Scientist: The target is a MerR family transcriptional regulator from Burkholderiales: MTVTKTSVTVTTVLTEDTVLTVQELSTICCVEPAQVAALVGEGALDPVAGSGPDEWRFSGTALRRARQAFRLSRDFELSPAGAALALDLLDQIEQLRAQLRR

The starting nanobody, numbered sequentially rather than by an antibody scheme, is: QVQLQESGGGSVQAGGSLTLSCAASGYTSSIYAIGWFRQAPGKENEGVAAILTMSDSPTYADSVKGRFTISRDNAKDTVYLRMNSLKPEDTAIYYCASADKDNQDDDDFGYWGQGTQVTVSS

Co-folded model of the target and the binder:
């Protein structure tokens, strides 16, 4: 029996109970911690706890969003603000598609 | 270039316990998460538990919380799934899988073991 890998993602097992630091998130994404902080500053990522970068905690779902933002930044040479805008527009597209399915 | 080998599967009566092992070898330094997944006949693959390699932080599916424990032996690159209070609905092929930092374009667990059968009889 062949397991279908495309139906199982990291975010299906790393949930809102999973806690990631800035250091963990930046290491997993192969970026500098300042790049994660830039996404937080643009509102593309929201920590679930912490009052500053050294204390921020992120959920496991933030990992998927961060990886998506960094892929967009690499593929389209976007600034952190540009990546945040792209993510916001993609969210709006999904919301509109969900309304059309009603 | 990661190889995963599961062991410890078998048959057990309901209420019993089993411990599964997942030994990782090859280029393991880039692994950031190791997870256990299961697939029962005619059902889709579902996540059971996962552990982050940097912090050893565990995560569990709701259906196994309080019964299953995931842990890691950092010295041996081995991850364990201790399964207690087993139920017939836990019967499935259990797979170990790993996620790797080097695969930045894919959110999926990219490396999978061959699976080990767990059968819980009533």
């Amino acid at each position: 029996m062949t397991v279908t890998k495309t139906s199982v993602t990291v975010t299906t097992v790393l949930t809102e109970d999973t806690v990631l630091t800035v250091q963990e998130l930046s290491t997993i994404c192969c970026v500098e911690p300042a790049q994660v902080a830039a996404l937080v500053g643009e509102g593309a990522l929201d920590p679930v706890a912490g009052s500053g970068p050294d204390e921020w905690r992120f959920s496991g779902t933030a990992l998927r969003r961060a990886r998506q933002a960094f892929r967009l930044s690499r593929d389209f040479e976007l600034s952190p603000a540009g990546a945040a805008l792209a993510l916001d527009l993609l969210d709006q597209i999904e919301q509109l598609r969900a309304q059309l399915r009603r | 270039q990661v190889q995963l080998q599961e062991s410890g599967g078998g048959s057990v009566q309901a209420g019993g316990s089993l411990t599964l092992s997942c030994a990782a070898s090859g280029y393991t330094s880039s692994i950031y998460a190791i997870g256990w997944f299961r697939q029962a006949p005619g059902k889709e693959n579902e996540g059971v538990a996962a552990i982050l390699t940097m912090s050893d932080s565990p995560t569990y599916a709701d259906s196994v919380k309080g019964r299953f424990t995931i842990s890691r032996d950092n010295a041996k690159d081995t991850v364990y799934l201790r399964m207690n209070s087993l139920k017939p609905e836990d019967t499935a092929i259990y797979y170990c899988a790993s996620a790797d930092k080097d695969n930045q374009d894919d959110d999926d667990f990219g490396y999978w073991g061959q699976g080990t059968q767990v059968t819980v009889s009533s």

Colleague: All structures and effects on binding discussed here are computed, not measured.

Scientist: The first trial is A99L, in the binder's CDR3. What happens?

Colleague: Computed binding goes down sharply. A99 only grazes target V10, and with leucine there is no reliable model of the complex. There may be too little room for a larger side chain.

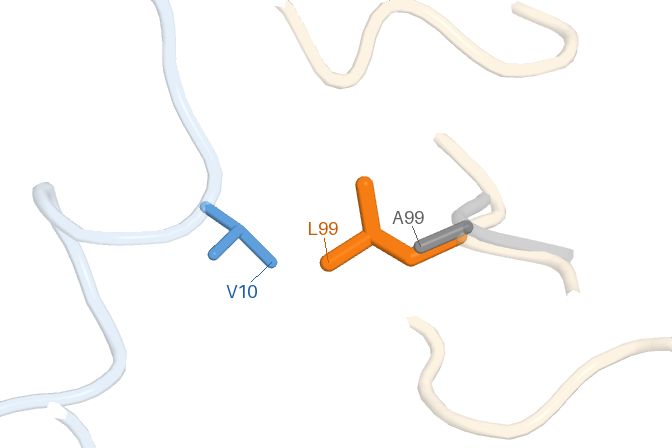
A99L beside target V10, with the old side chain in gray, the new one in orange and target residues in blue. These views use one predicted model apiece and draw its polar contacts as dashes; the description keeps to bonds found in a majority of the models.

Scientist: What about D102L, further along CDR3?

Colleague: It is predicted to be tolerated, without a gain, so the starting design remains our reference, the best so far. Neither side chain keeps a steady contact with the target, which may be why the charge seems dispensable. Binder W112 loses contact with target V3 at no evident cost.

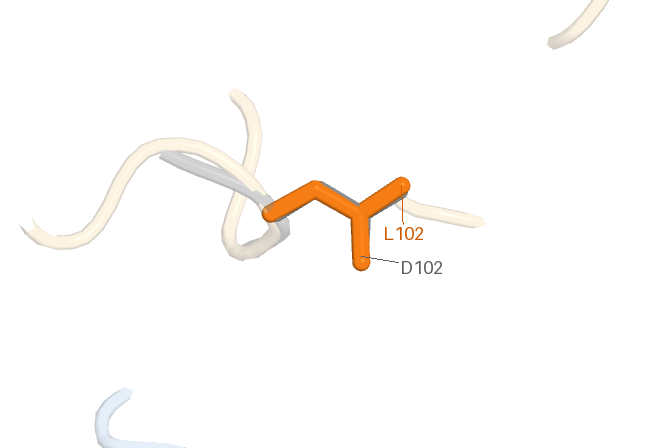
D102L, with no target residue near enough to be drawn.

Scientist: How does Y32R in CDR1 fare?

Colleague: It is predicted to bind much worse. The tyrosine rests against target V10 and I28, whereas the arginine variant cannot be placed with confidence. A flexible, charged side chain is probably a poor partner for those two hydrophobic residues.

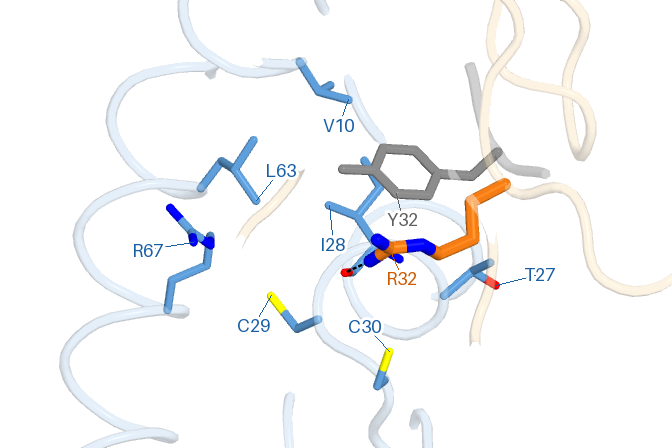
Y32R with target V10, T27, I28, C29, C30, L63 and R67.

Scientist: And Y32H, at the same position?

Colleague: That is also far inferior by the score, and again no dependable arrangement emerges. Histidine is aromatic but smaller and more polar, so it may cover target V10 and I28 less well. The reference keeps Y32.

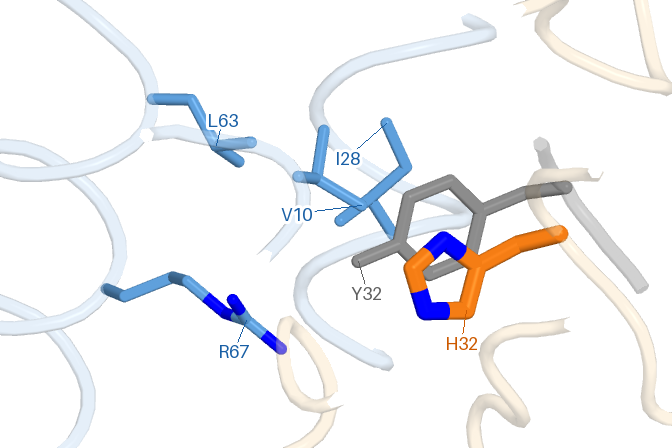
Y32H with target V10, I28, L63 and R67.

Scientist: Back in CDR3, what does F109W do?

Colleague: Computed binding is essentially unchanged, and F109 stays. Both rings lie against target T9, V10 and V13, suggesting that this surface accepts either large aromatic. Contacts elsewhere shift both ways: binder D107 gains a hydrogen bond to target T9, for instance, while binder N103 loses its backbone bond to target R67.

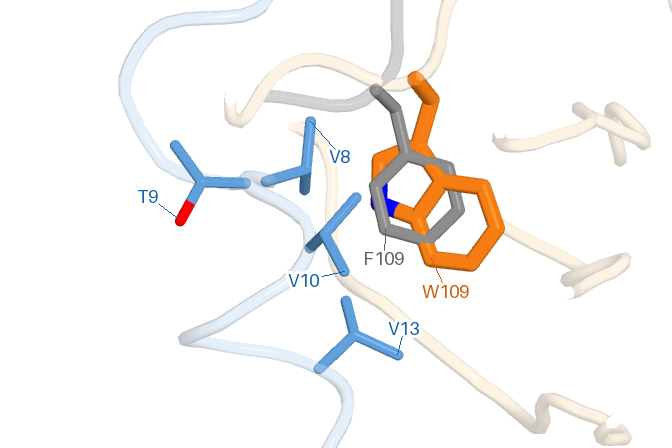
F109W with target V8, T9, V10 and V13.

Scientist: What comes of A33L in CDR1?

Colleague: It is predicted to bind better and becomes the reference. Alanine has no steady contact, but leucine reaches target V10 and L14, plausibly filling a hydrophobic gap. Other contacts rearrange, with binder A50 and L52 letting go of target V13 and L14, respectively, and binder M54 picking up target Q23.

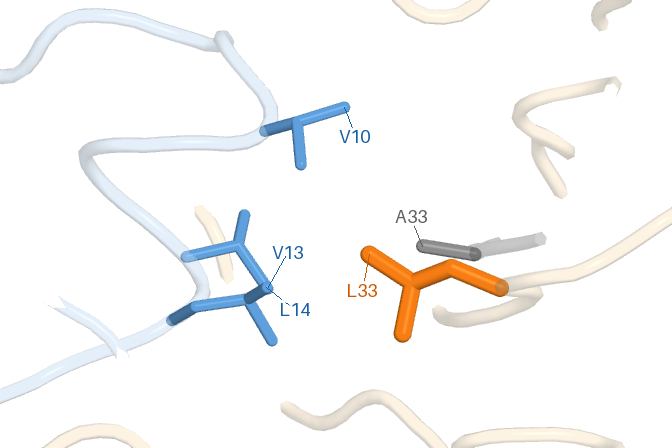
A33L with target V10, V13 and L14.

Scientist: With L33 in place, how does the CDR3 mutation Q104L compare?

Colleague: It is about level by the score and is not carried forward. Glutamine and leucine both touch target C30, so the more hydrophobic side chain finds no additional partner here.

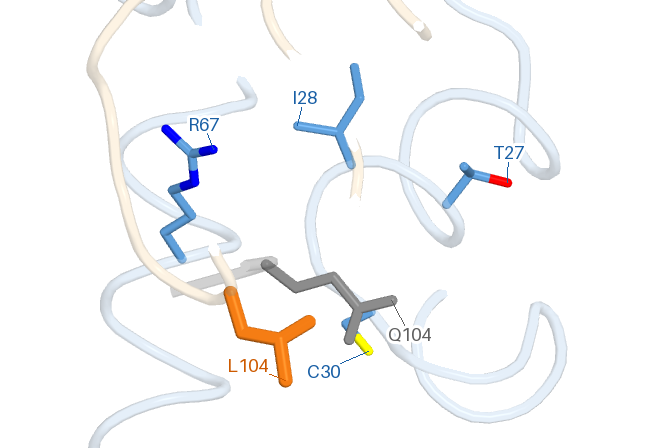
Q104L with target T27, I28, C30 and R67.

Scientist: This trial pairs K101P with D106N, both in CDR3. What is the result?

Colleague: Computed binding goes up, and both mutations enter the reference. K101 lies against target T27, while proline only brushes T27 and C30. D106 has little contact with target R67, while N106 hydrogen-bonds to it through the backbone. Binder D105 also gains a salt bridge to target R71, binder Q104 a hydrogen bond to target R74, and binder Y32 a contact with target T27. Proline may restrain the loop, or the charge changes may reposition it, but neither mutation can take the credit alone.

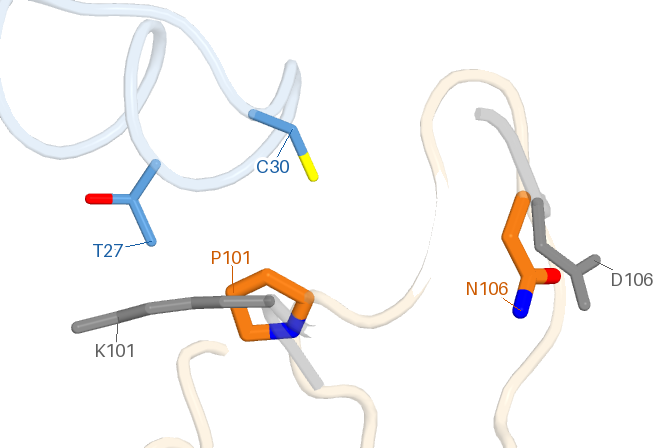
K101P and D106N with target T27 and C30.

Scientist: What about M54L in CDR2 together with N106D, which restores the aspartate?

Colleague: The pair is inferior by the score, so M54 and N106 stay. Leucine touches target Q23 and E24 as methionine does, and D106 retains the backbone hydrogen bond to target R67. The contacts do not explain the decline, and either mutation could be responsible.

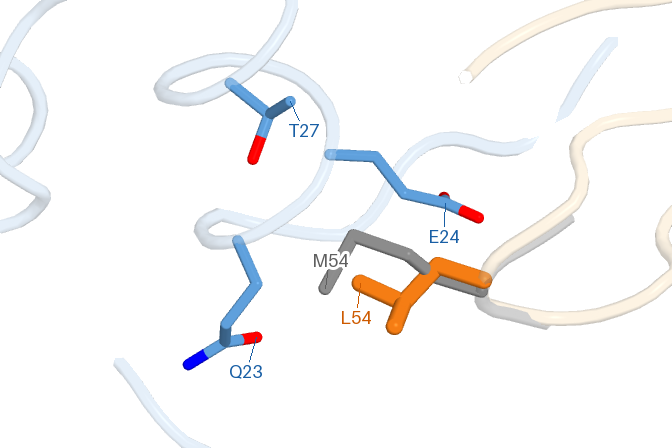
M54L with target Q23, E24 and T27.

Scientist: How does Q104L fare on the reference that now carries P101 and N106?

Colleague: Here it is predicted to be advantageous, and it is kept. Glutamine touches target C30 and hydrogen-bonds to R74. Leucine instead settles among target C29, R67, F70 and R71, with a backbone hydrogen bond to R67. The cysteine, the aromatic ring and the carbon stems of the arginines offer a suitably nonpolar surface. Since this same mutation is neutral without P101 and N106, those changes probably position the loop so that leucine can reach it.

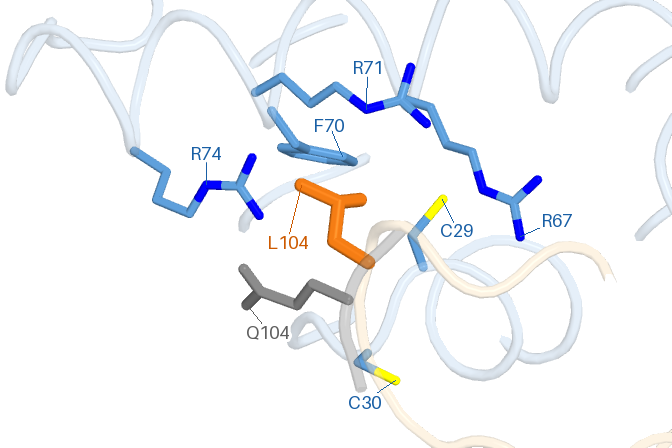
Q104L with target C29, C30, R67, F70, R71 and R74.

Scientist: What is the effect of F109L in CDR3?

Colleague: Computed binding goes down a long way. Phenylalanine spans target T9, V10 and V13, but leucine touches only V8, and binder L33 loses target V10 as well. Given that tryptophan is tolerated, this position seems to need a broad aromatic surface, beyond mere hydrophobicity.

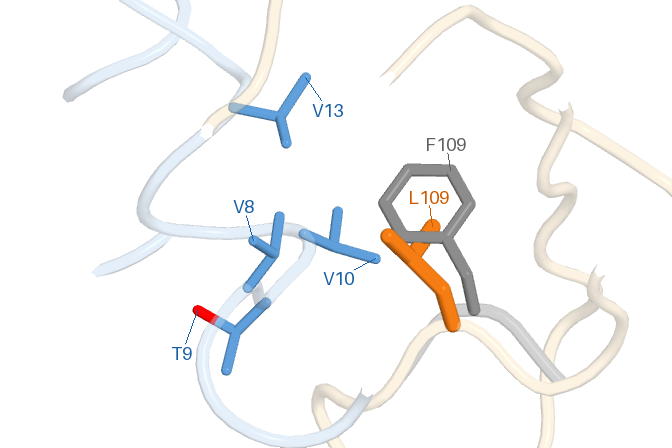
F109L with target V8, T9, V10 and V13.

Scientist: And Y32F, which removes the hydroxyl from that CDR1 tyrosine?

Colleague: It is predicted to be very damaging. Both rings contact target V10, T27 and I28, so the local contacts do not account for it, and no hydrogen bond from the hydroxyl to the target is apparent. However, binder P101 loses target T27, and binder L104 loses its packing against target R67 and F70 while gaining C30. The hydroxyl might help support the shape of CDR3.

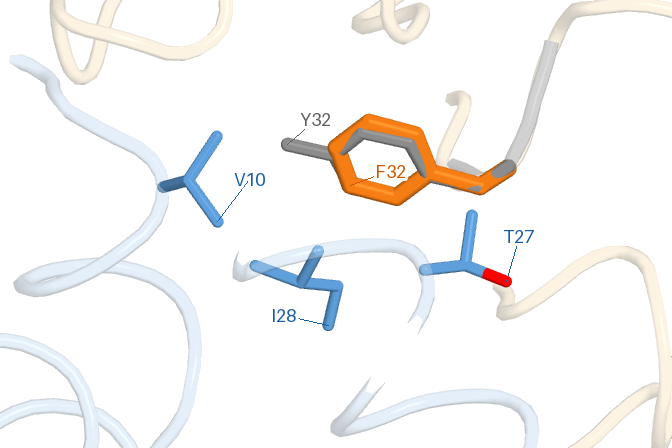
Y32F with target V10, T27 and I28.

Scientist: What happens with L104F in CDR3?

Colleague: That variant is predicted to bind worse, and L104 stays. Phenylalanine keeps target F70 and R71 and adds R74, but gives up C29 and R67, including the backbone hydrogen bond. The larger, flat ring apparently cannot sit where the branched leucine does.

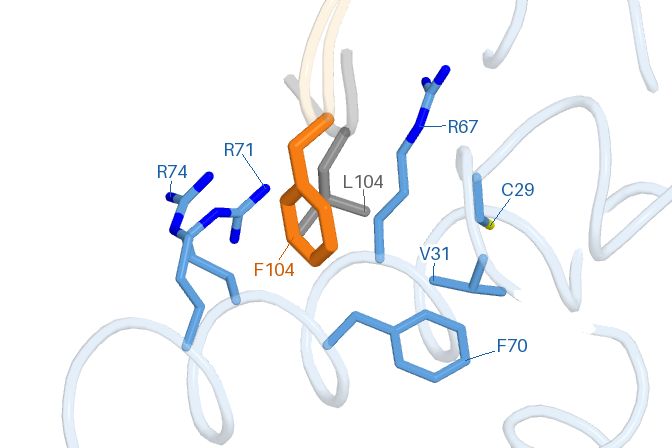
L104F with target C29, V31, R67, F70, R71 and R74.

Scientist: How about P101R in the same loop?

Colleague: By the score, it is far inferior to the reference. Arginine touches target T27 just as proline does, but binder L104 loses target C29 and both its packing and its backbone bond with R67. This fits the idea that proline shapes the loop for its neighbors, although the added positive charge near the target's arginines could also matter.

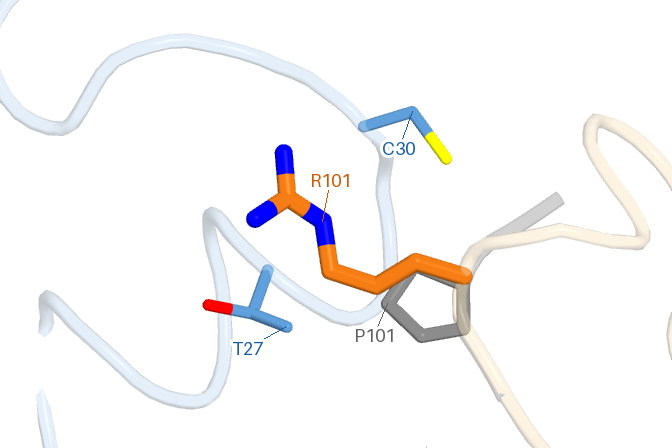
P101R with target T27 and C30.

Scientist: What do the adjacent CDR3 mutations D105N and N106S do together?

Colleague: Computed binding goes down steeply. D105 forms salt bridges with target R71 and R74, which the neutral asparagine hardly touches. S106 preserves the backbone hydrogen bond to target R67, but binder P101 and L104 both lose contacts. Losing the charge is a plausible cause, though this trial cannot separate it from the effect of the serine.

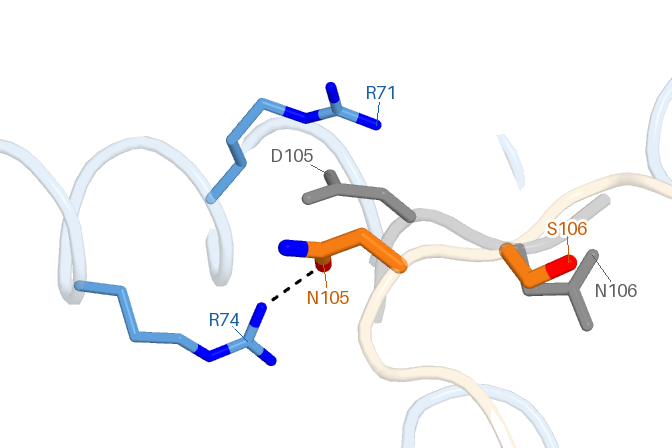
D105N and N106S with target R71 and R74.

Scientist: And T59D in CDR2 combined with L104G in CDR3?

Colleague: The combination is predicted to be damaging, and neither mutation is kept. Like threonine, D59 touches and hydrogen-bonds to target T18, and it adds hydrogen bonds to the side chain and backbone of T15. G104 retains the backbone bond to target R67 but has no side chain to lay against C29, R67, F70 and R71. The lost packing, or glycine's flexibility, may outweigh the new bonds, but neither mutation is tested alone.

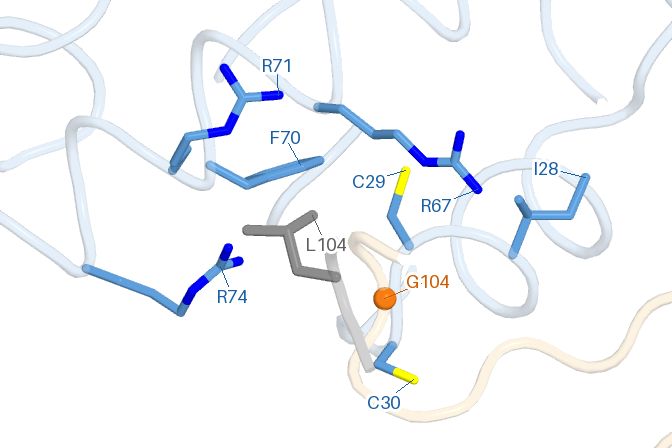
L104G with target I28, C29, C30, R67, F70, R71 and R74.

Scientist: Which design is best overall?

Colleague: The one carrying A33L, K101P, Q104L and D106N. It is predicted to bind much better than the starting nanobody, and its interface is modelled with confidence. Its sequence is: QVQLQESGGGSVQAGGSLTLSCAASGYTSSIYLIGWFRQAPGKENEGVAAILTMSDSPTYADSVKGRFTISRDNAKDTVYLRMNSLKPEDTAIYYCASADPDNLDNDDFGYWGQGTQVTVSS

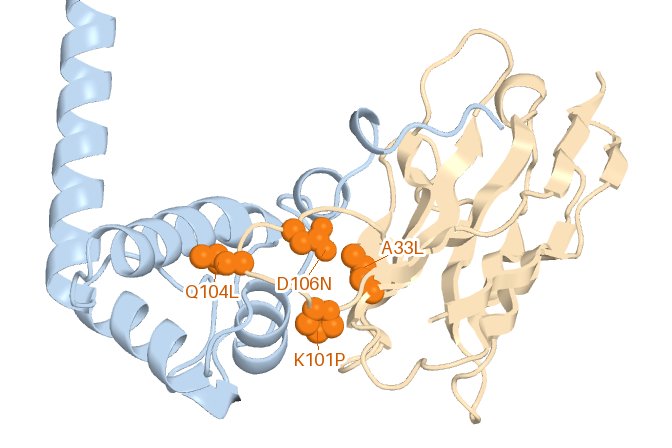
The whole final complex, with the target in pale blue, the binder in pale orange and the side chains that differ from the start as orange spheres.

Scientist: So what does this target want from a binder?

Colleague: The predictions favor close hydrophobic cover of target V10, V13, L14 and I28. On the binder, that means tyrosine at 32, leucine at 33 and a large aromatic at 109.

They also favor a CDR3 that meets the target's arginines with both charge and packing. Binder D105 pairs with target R71 and R74, while binder D107 pairs with R67 and hydrogen-bonds along target T9 to T11, though no trial varies it. Leucine at binder position 104 fits against target C29, F70 and the arginine stems, with a benefit that appears only once P101 and N106 are present.

The changes to avoid, by these predictions, are leucine at binder position 99 or 109, arginine at 101, phenylalanine at 104, and replacing Y32, even with phenylalanine. Neutralizing D105 or removing the side chain at 104 also looks unfavorable, although that evidence comes only from paired mutations.